A leucine on a helix near the N-terminus is the landmark of this site, with several side chains of the starting nanobody gathered around it. The target is a Fur family transcriptional regulator from Bacillus, possibly just one domain of it.

Target sequence: MDVKERFKLSGLTVTLQRIKIYEAIKKLDHPTPEEILNNLKDEIPSFSVSAVYSNLSLLLSHKLISKIGSRYDINLDNHYHIICTECDKIIDFYYPSLSYLERVASSISGVSVEQHDFLLYGKCSQCKLTTNSYS

Starting nanobody (VHH): QVQLVESGGGLVQAGGSLRLSCAASGFTISRYNTYWYRQAPGKEREWVAAINAGGGTTRYADSVKGRFTISRDNAKNTVYLQMNSLKPEDTAVYYCNVLVPYRGGRLERYWGQGTQVTVSA

A model of the two together, with the target as the first chain:
């Protein structure tokens, strides 16, 4: 399903700014709003920080993108994230949903658990090549 | 337990019709966008149709426009795909899914197990 059809399904007007932001998220691999702006400022010099945040808010509220802390992702297929403890790089971790944990946690706690999420932390392959990563 | 179950597939001659059902349990299907996808042997899953949470907007892949209709019955917690003027190239396993936003910002996609549609020449 292409991005324009996703916008039309959600009721969000297709604009050049929104398409460019979406494409920048795809290109930049988990960017911050400031990284998105820096990527686009040469092409659209008048593009403001407030316009980037405003459009990201609309894209998020229309379920067209997802958020990981202060960073954004267009990949809507199920996956989790690993954060490198040395360089802070975000790595996508494609794994079947662990939704069974919601049932287990509900049974143990008595809470009707509806959702789960988690972050994993470790050293990425690049950082593992340094001897200073092992103290 | 969140679950989607597709039904209504089968064998049909070209030009025929089928209605697929996607029955949801453990959640209210009308709160989320619902999608039909299909997968033919040896091909990747492809999007077929979508209905938004409010039900006022439907979208279709070009290959099925004018032949397929997506609809929802909120009382039955079920989304339908009415397939008319079926062609041999519509032969596939049909899947429904919903996209559910989680509080941490991640989106979870829940898939059904699929229903086989076979269209004979």
């Amino acid at each position: 399903m292409d991005v324009k059809e996703r916008f039309k399904l959600s009721g969000l007007t297709v604009t050049l700014q929104r398409i460019k932001i979406y494409e920048a998220i795809k290109k930049l691999d988990h960017p911050t709003p400031e990284e998105i702006l820096n990527n686009l400022k040469d092409e659209i010099p008048s593009f403001s920080v407030s316009a980037v945040y405003s459009n990201l808010s609309l894209l998020l509220s229309h379920k067209l993108i997802s958020k990981i802390g202060s960073r954004y992702d267009i990949n809507l297929d199920n996956h989790y994230h690993i954060i490198c403890t040395e360089c802070d790089k975000i790595i996508d971790f494609y794994y079947p949903s662990l939704s069974y944990l919601e049932r287990v946690a509900s049974s143990i706690s008595g809470v009707s658990v509806e959702q789960h999420d988690f972050l994993l932390y470790g050293k990425c392959s690049q950082c593992k090549l340094t001897t200073n990563s092992y103290s | 337990q969140v679950q989607l179950v597709e039904s209504g597939g089968g064998l049909v001659q070209a030009g025929g019709s089928l209605r697929l059902s996607c029955a949801a349990s453990g959640f209210t299907i009308s709160r989320y966008n619902t999608y039909w996808y299909r997968q033919a042997p040896g091909k990747e899953r492809e999007w077929v149709a979508a209905i938004n949470a409010g039900g006022g907007t439907t979208r279709y892949a070009d290959s099925v426009k004018g032949r397929f209709t997506i609809s929802r019955d909120n009382a039955k917690n079920t989304v339908y795909l009415q397939m008319n003027s079926l062609k041999p190239e519509d032969t596939a396993v049909y899947y429904c899914n919903v996209l559910v936003p989680y509080r941490g910002g991640r989106l979870e996609r829940y898939w059904g197990q699929g229903t086989q549609v076979t269209v004979s020449a």

All structures and outcomes here are a model's predictions, and none comes from an experiment. Residues are numbered sequentially along each chain, without an antibody numbering scheme.

The landmark is target Leu9, surrounded by binder Asn33 and Tyr35 of CDR1 and Ala50, Asn52, Thr57 and Arg59 of CDR2. CDR3 covers a second patch, which includes target Lys63, Ser66, Leu76, Asn78 and Gln115 through Asp117. Each design is made from the best one so far, the incumbent, and compared with it.

## Design 1: Asn52 to Tyr

Mutating Asn52 to Tyr in CDR2 gives a large predicted loss. The asparagine rests against target Leu9, whereas the tyrosine variant has no reliable placement on the target. An aromatic ring may be too big for the crowded space around that leucine.

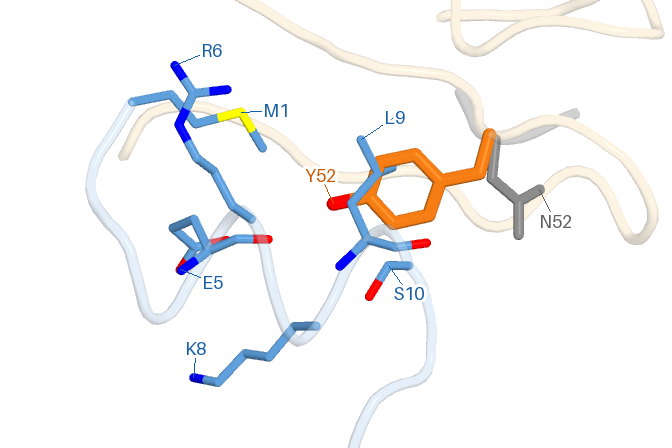
Asn52 to Tyr is laid onto the earlier pose, with the old side chain gray, the new one orange and target residues, including Lys8, Leu9 and Ser10, blue. Each close-up shows one of several predicted models, with close polar atoms joined by dashes; some don't hold up in repeat predictions, and the text doesn't count them.

## Design 2: Arg103 to Gln

With Arg103 to Gln in CDR3, the nanobody is predicted to bind far worse. The arginine hydrogen-bonds to target Gln115 through its backbone, which glutamine could also do, yet the model cannot settle on a complex. That contact does not explain the loss.

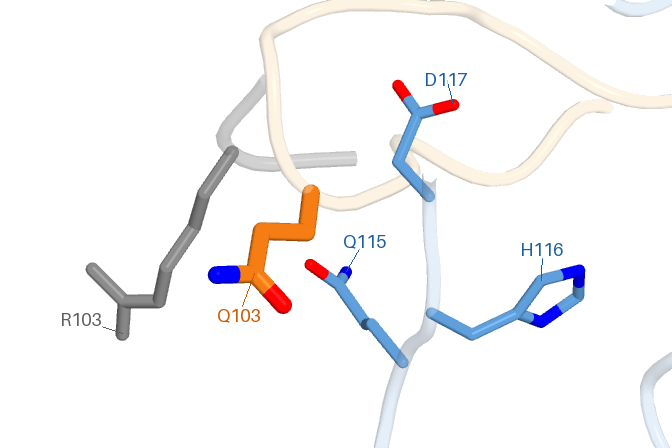
Arg103 to Gln is overlaid on the earlier pose beside target Gln115, His116 and Asp117.

## Design 3: Leu107 to Phe

Leu107 to Phe makes the design much less likely to bind, by the model. This CDR3 leucine lies against target Lys63, Ile65, Ser66 and Leu76, and with phenylalanine the binding mode becomes uncertain. Both residues are hydrophobic, so the ring's size or shape may be the difficulty in this sequence.

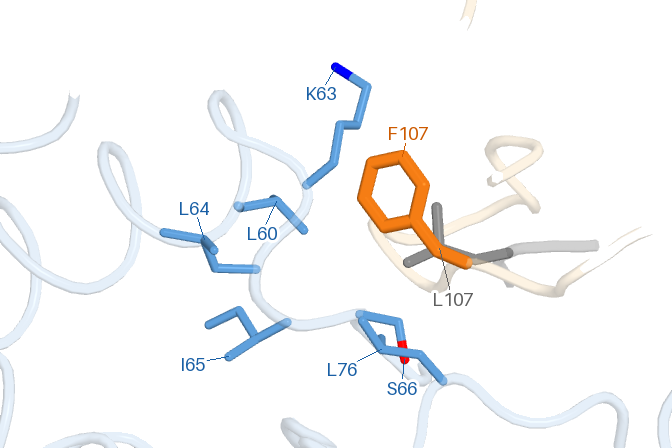
Leu107 to Phe is placed on the earlier pose among target Lys63, Ile65, Ser66 and Leu76.

## Design 4: Gly105 to Asp

Changing Gly105 to Asp in CDR3 is expected to reduce affinity sharply. The glycine forms a backbone-to-backbone hydrogen bond with Lys67 on a target strand, and the variant yields no dependable structure of the complex. Glycine allows backbone angles that other residues resist, so aspartate may distort the loop.

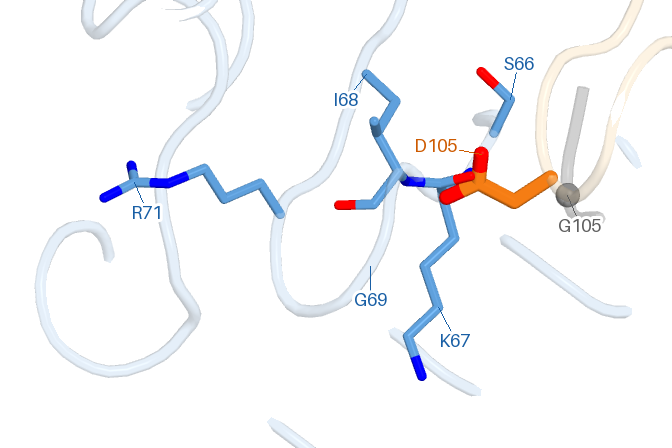
Gly105 to Asp is superimposed on the earlier pose near target Ser66, Lys67 and Ile68.

## Design 5: Pro101 to Ile

Pro101 to Ile brings a large predicted loss. The proline touches target Lys63, and its backbone hydrogen-bonds to target Gln115. With isoleucine the model is unsure where the nanobody sits, perhaps because the rigid proline ring helps shape CDR3.

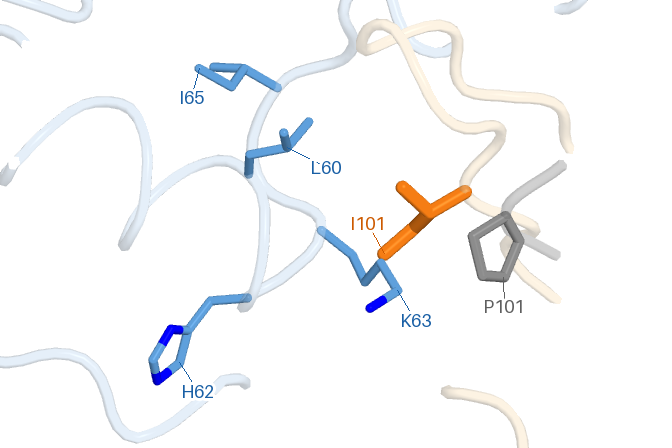
Pro101 to Ile is laid onto the earlier pose by target His62, Lys63 and Ile65.

## Design 6: Ala53 to Gly and Gly55 to Asp

A design pairing Ala53 to Gly with Gly55 to Asp is predicted to bind far worse. Neither original residue keeps a steady contact with the target, so contacts cannot say why no convincing complex emerges. Moving a glycine within CDR2 might reshape the loop, but the two mutations cannot be judged separately.

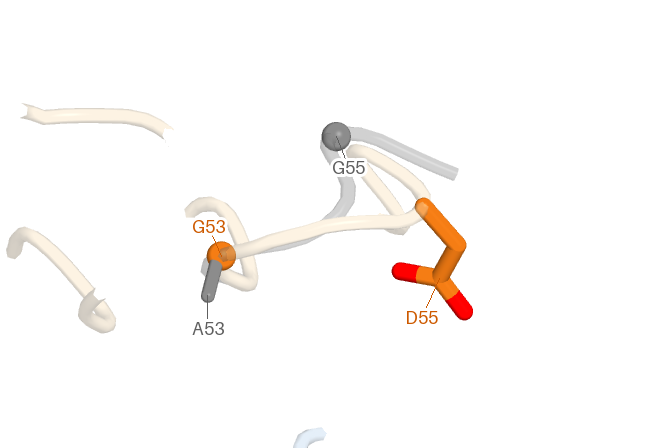
Ala53 to Gly and Gly55 to Asp are overlaid on the earlier pose, with no target residue near enough to draw.

## Design 7: Thr57 to Leu and Leu107 to Phe

Combining Thr57 to Leu with Leu107 to Phe gives a predicted gain, and this design becomes the incumbent, carrying both mutations forward. Where Thr57 sat against target Leu9, Leu57 only grazes the stretch from Lys8 to Gly11. Phe107 keeps the contacts with target Lys63, Ser66 and Leu76 but gives up Ile65. Elsewhere, binder Arg109 gains a salt bridge to target Asp77, and binder Gly105 loses its backbone bond to target Lys67.

Phe107 alone was a large predicted loss, so Leu57 makes the difference when the ring is present, although its faint contacts do not explain how. Leu57 is never tested alone. A mutation's result in one sequence need not hold in another.

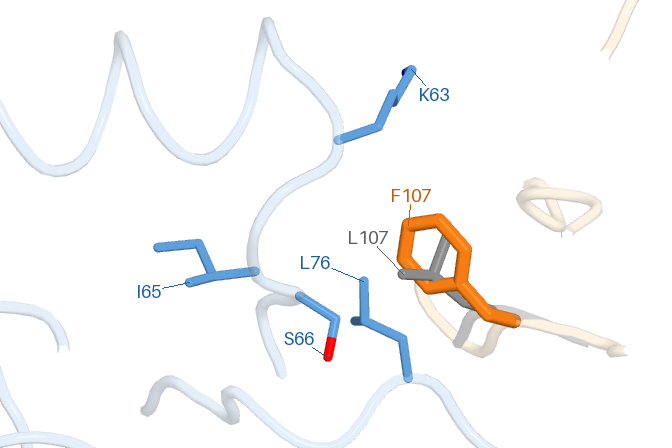
Leu107 to Phe is shown with target Lys63, Ile65, Ser66 and Leu76.

## Design 8: Tyr102 to Thr

Tyr102 to Thr in CDR3 is expected to reduce affinity greatly. The tyrosine lies against target Gln115 and His116, while threonine instead touches and hydrogen-bonds to target Asn78. Binder Arg106 trades a hydrogen bond to target His116 for one to the backbone of His79, and binder Asn33 and Pro101 lose touch with target Leu9 and Lys63, respectively. Such scattered changes suggest that the broad ring helps seat the whole nanobody.

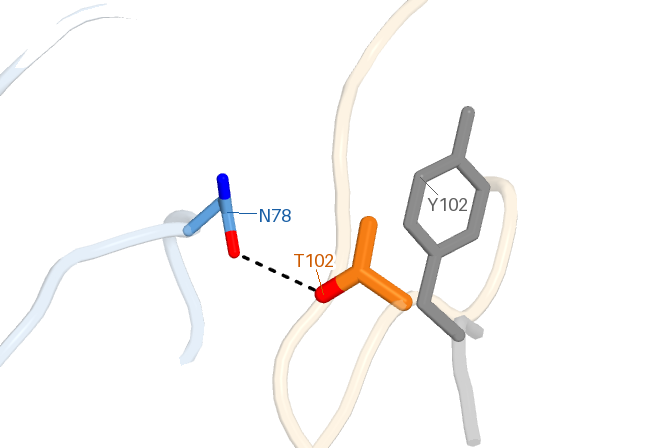
Tyr102 to Thr appears beside target Asn78, with the old binder laid onto the new pose.

## Design 9: Asn52 to Met

After Asn52 to Met, the nanobody is far less likely to bind, by the model. Asparagine's contact with target Leu9 gives way to a complex too uncertain to interpret. Flexible methionine and rigid tyrosine now share an outcome here, which suggests that the position suits a small, polar side chain.

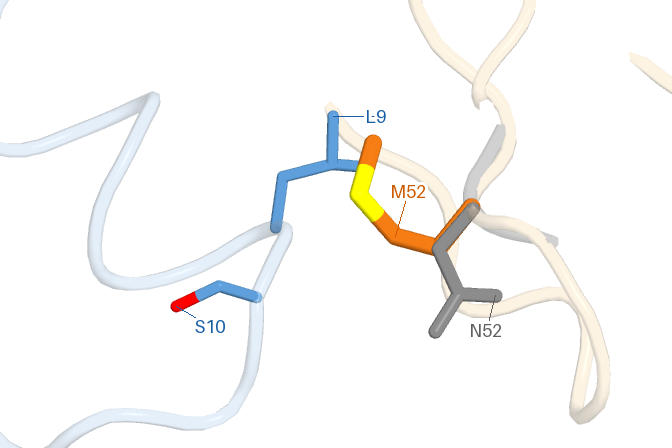
Asn52 to Met is placed on the earlier pose next to target Leu9 and Ser10.

## Design 10: Tyr102 to Ser and Arg106 to Trp

Together, Tyr102 to Ser and Arg106 to Trp produce a large predicted loss. In the incumbent, Arg106 lies against target Tyr80, forms a salt bridge with Asp117 and hydrogen-bonds to the backbone and side chain of His116. The uncharged tryptophan settles elsewhere, on a surface that includes target Ser66, Leu76 and His79. Ser102 meets target Asn78 and Ser97 in place of Gln115 and His116.

Binder Asn33, Leu99 and Pro101 also lose contacts. The new interactions apparently cannot make up for the old ones, though tryptophan's own share of the loss is unknown.

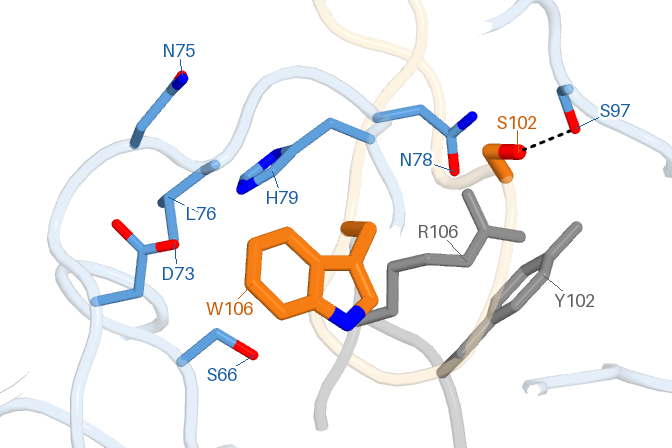
Arg106 to Trp and Tyr102 to Ser are shown with target residues including Ser66, Leu76, Asn78, His79 and Ser97.

## Design 11: Phe107 to Asp

The Phe107 to Asp variant is predicted to bind far worse. It lacks the ring that covered target Lys63, Ser66 and Leu76, and the model finds no trustworthy arrangement for it. A short carboxylate is costly to strip of water and is probably a poor partner for target Leu76, even with a lysine nearby.

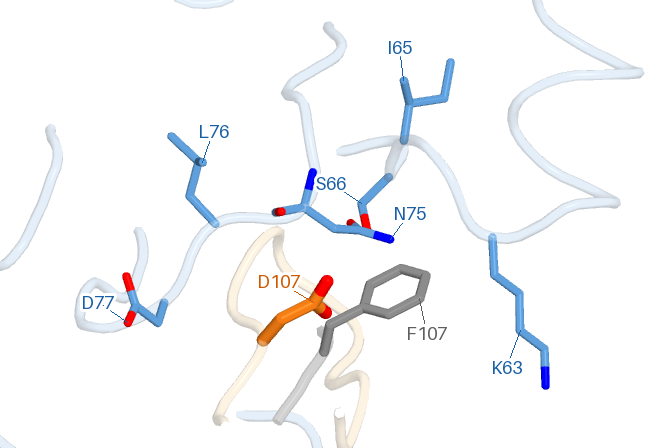
Phe107 to Asp is seen with target residues including Lys63, Ser66, Leu76 and Asp77.

## Design 12: Leu57 to Ser and Phe107 to Ala

Leu57 to Ser with Phe107 to Ala is expected to reduce affinity steeply. The leucine skimmed the region around target Leu9, and the phenylalanine leaned on target Lys63, Ser66 and Leu76. With both shortened, no clear binding mode remains. Lost hydrophobic surface is a plausible cause, at either position or both.

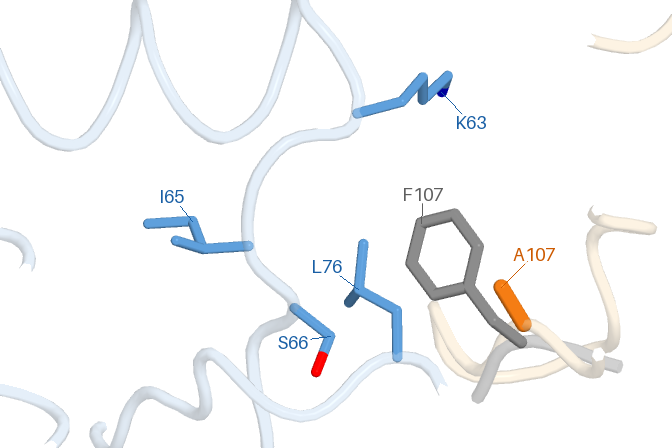
Phe107 to Ala is superimposed on the earlier pose among target Lys63, Ile65, Ser66 and Leu76.

## Design 13: Arg59 to Tyr

Mutating Arg59 to Tyr in CDR2 leads to a large predicted loss. Both side chains contact target Lys8 and Leu9, but only arginine forms a salt bridge with Glu5 on the same helix. CDR3 shifts too, gaining some contacts while Leu99, Pro101 and Arg106 part from target Leu76, Lys63 and Tyr80, respectively. The salt bridge seems worth more than relief from the like charge of target Lys8.

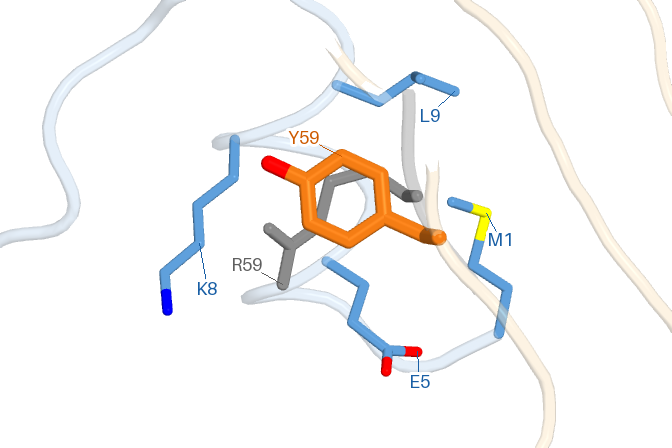
Arg59 to Tyr is shown against target Met1, Glu5, Lys8 and Leu9.

## Design 14: Ile29 to Ser and Arg109 to Lys

With Ile29 to Ser in CDR1 and Arg109 to Lys in CDR3, the design is less likely to bind, by the model. Position 29 has no lasting target contact in either form. Lys109 keeps the salt bridge to target Asp77 and avoids arginine's close approach to target Arg6, but it lacks the backbone hydrogen bond to target Asn78. Binder Phe107 also slips off target Ser66. The loss could stem from these CDR3 changes or from an effect of serine on the shape of CDR1.

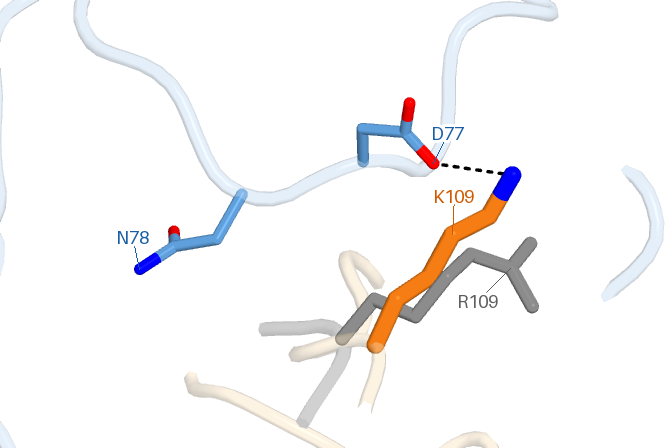
Arg109 to Lys appears beside target Asp77 and Asn78.

## Design 15: Leu57 to Thr and Arg103 to Gln

Pairing Leu57 to Thr with Arg103 to Gln gives a design predicted to bind far worse. The incumbent's light touch near target Leu9 and its backbone bond to target Gln115 cannot be followed into the variant, whose placement is unreliable. The sequence amounts to designs 2 and 3 combined, so either mutation could be responsible.

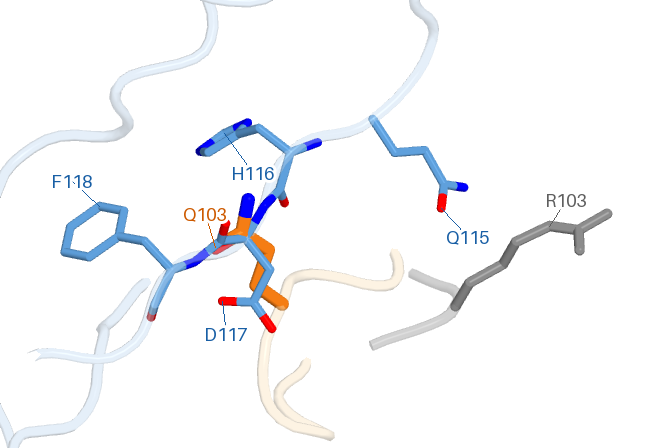
Arg103 to Gln is laid onto the earlier pose near target Gln115, His116, Asp117 and Phe118.

## Design 16: Gly104 to Asn and Phe107 to Val

Gly104 to Asn and Phe107 to Val add up to a large predicted loss. Asn104 hydrogen-bonds to target Asp117, which glycine only brushed. Val107 still meets target Lys63, Ser66 and Leu76, and its backbone adds a hydrogen bond to Ser66. However, binder Arg106 loses its hydrogen bonds to target His116 and its contact with Tyr80. Contacts gained at the mutated positions may be outweighed by the disturbance to a neighbor.

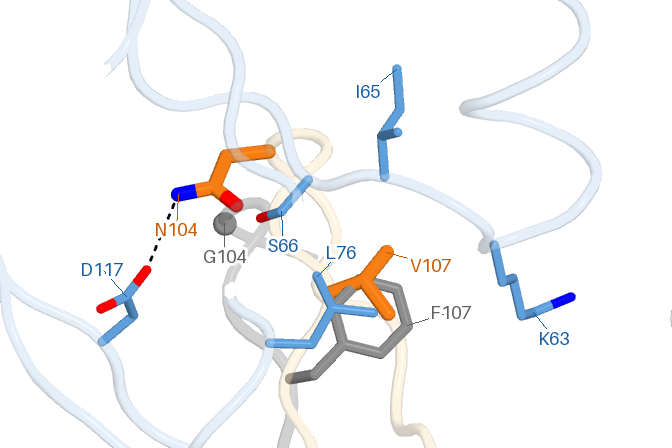
Phe107 to Val and Gly104 to Asn are shown with target Lys63, Ile65, Ser66, Leu76 and Asp117.

## Design 17: Arg109 to Asn

Changing Arg109 to Asn is expected to enhance affinity, and the mutation is kept. Arginine formed a salt bridge with target Asp77 but also held its positive charge close to target Arg6. Asparagine does neither. It retains the backbone hydrogen bond to target Asn78 and adds side-chain hydrogen bonds to Asn78 and the backbone of target Leu76. A short, neutral amide probably suits this loop because it can bond there without the repulsion.

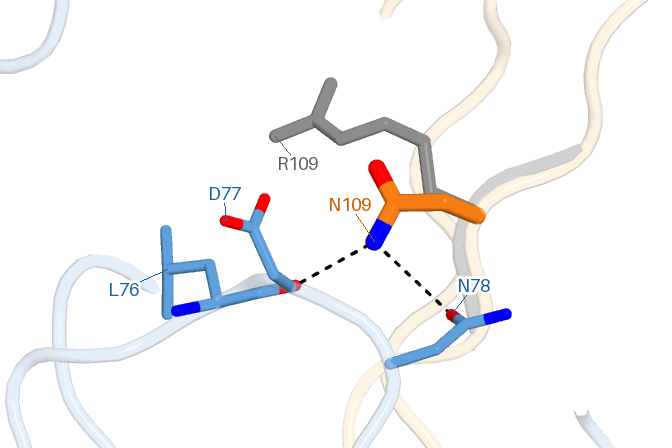
Arg109 to Asn is shown with target Leu76, Asp77 and Asn78.

## The final design

Design 17 is the best overall. It carries Thr57 to Leu, Leu107 to Phe and Arg109 to Asn, has a confidently modelled interface, and is predicted to bind far better than the starting nanobody.

Final sequence: QVQLVESGGGLVQAGGSLRLSCAASGFTISRYNTYWYRQAPGKEREWVAAINAGGGLTRYADSVKGRFTISRDNAKNTVYLQMNSLKPEDTAVYYCNVLVPYRGGRFENYWGQGTQVTVSA

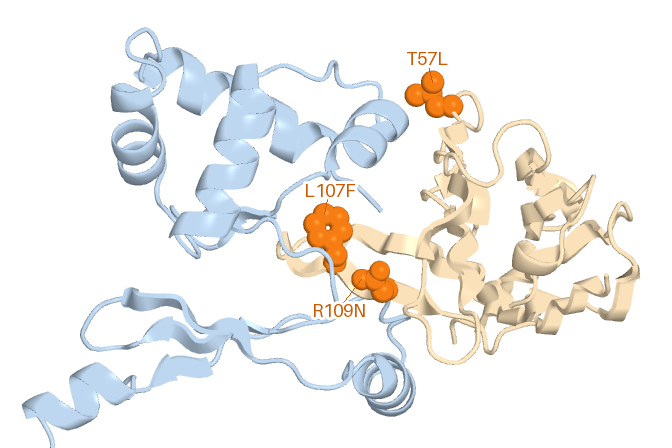
The whole final complex has the target in pale blue and the binder in pale orange, with side chains that differ from the start as orange spheres.

## What this target wants from a binder

At the target's N-terminal helix, the predictions favor a close fit around Leu9 from binder Asn33, Tyr35, Ala50 and Asn52, with framework Trp47 against target Met1 and Glu5. They prefer compact asparagine to bulkier residues at binder position 52, and arginine at 59 to pair with target Glu5.

In CDR3, they favor a large hydrophobic side chain at 107 against target Lys63, Ser66 and Leu76, with phenylalanine preferred only alongside binder Leu57. Position 109 does best with a short, neutral amide that hydrogen-bonds to target Leu76 and Asn78. The target loop from Gln115 to Asp117 appears to want an aromatic ring at binder position 102 and arginine at 106, although that arginine is never mutated alone.

The predictions argue against shrinking binder Tyr102, putting an acid at 107, or replacing binder Pro101, Arg103 or Gly105, which may support the shape of CDR3. Overall, they favor mutations that add local hydrogen bonds while leaving the contacts around target Leu9 and His116 in place.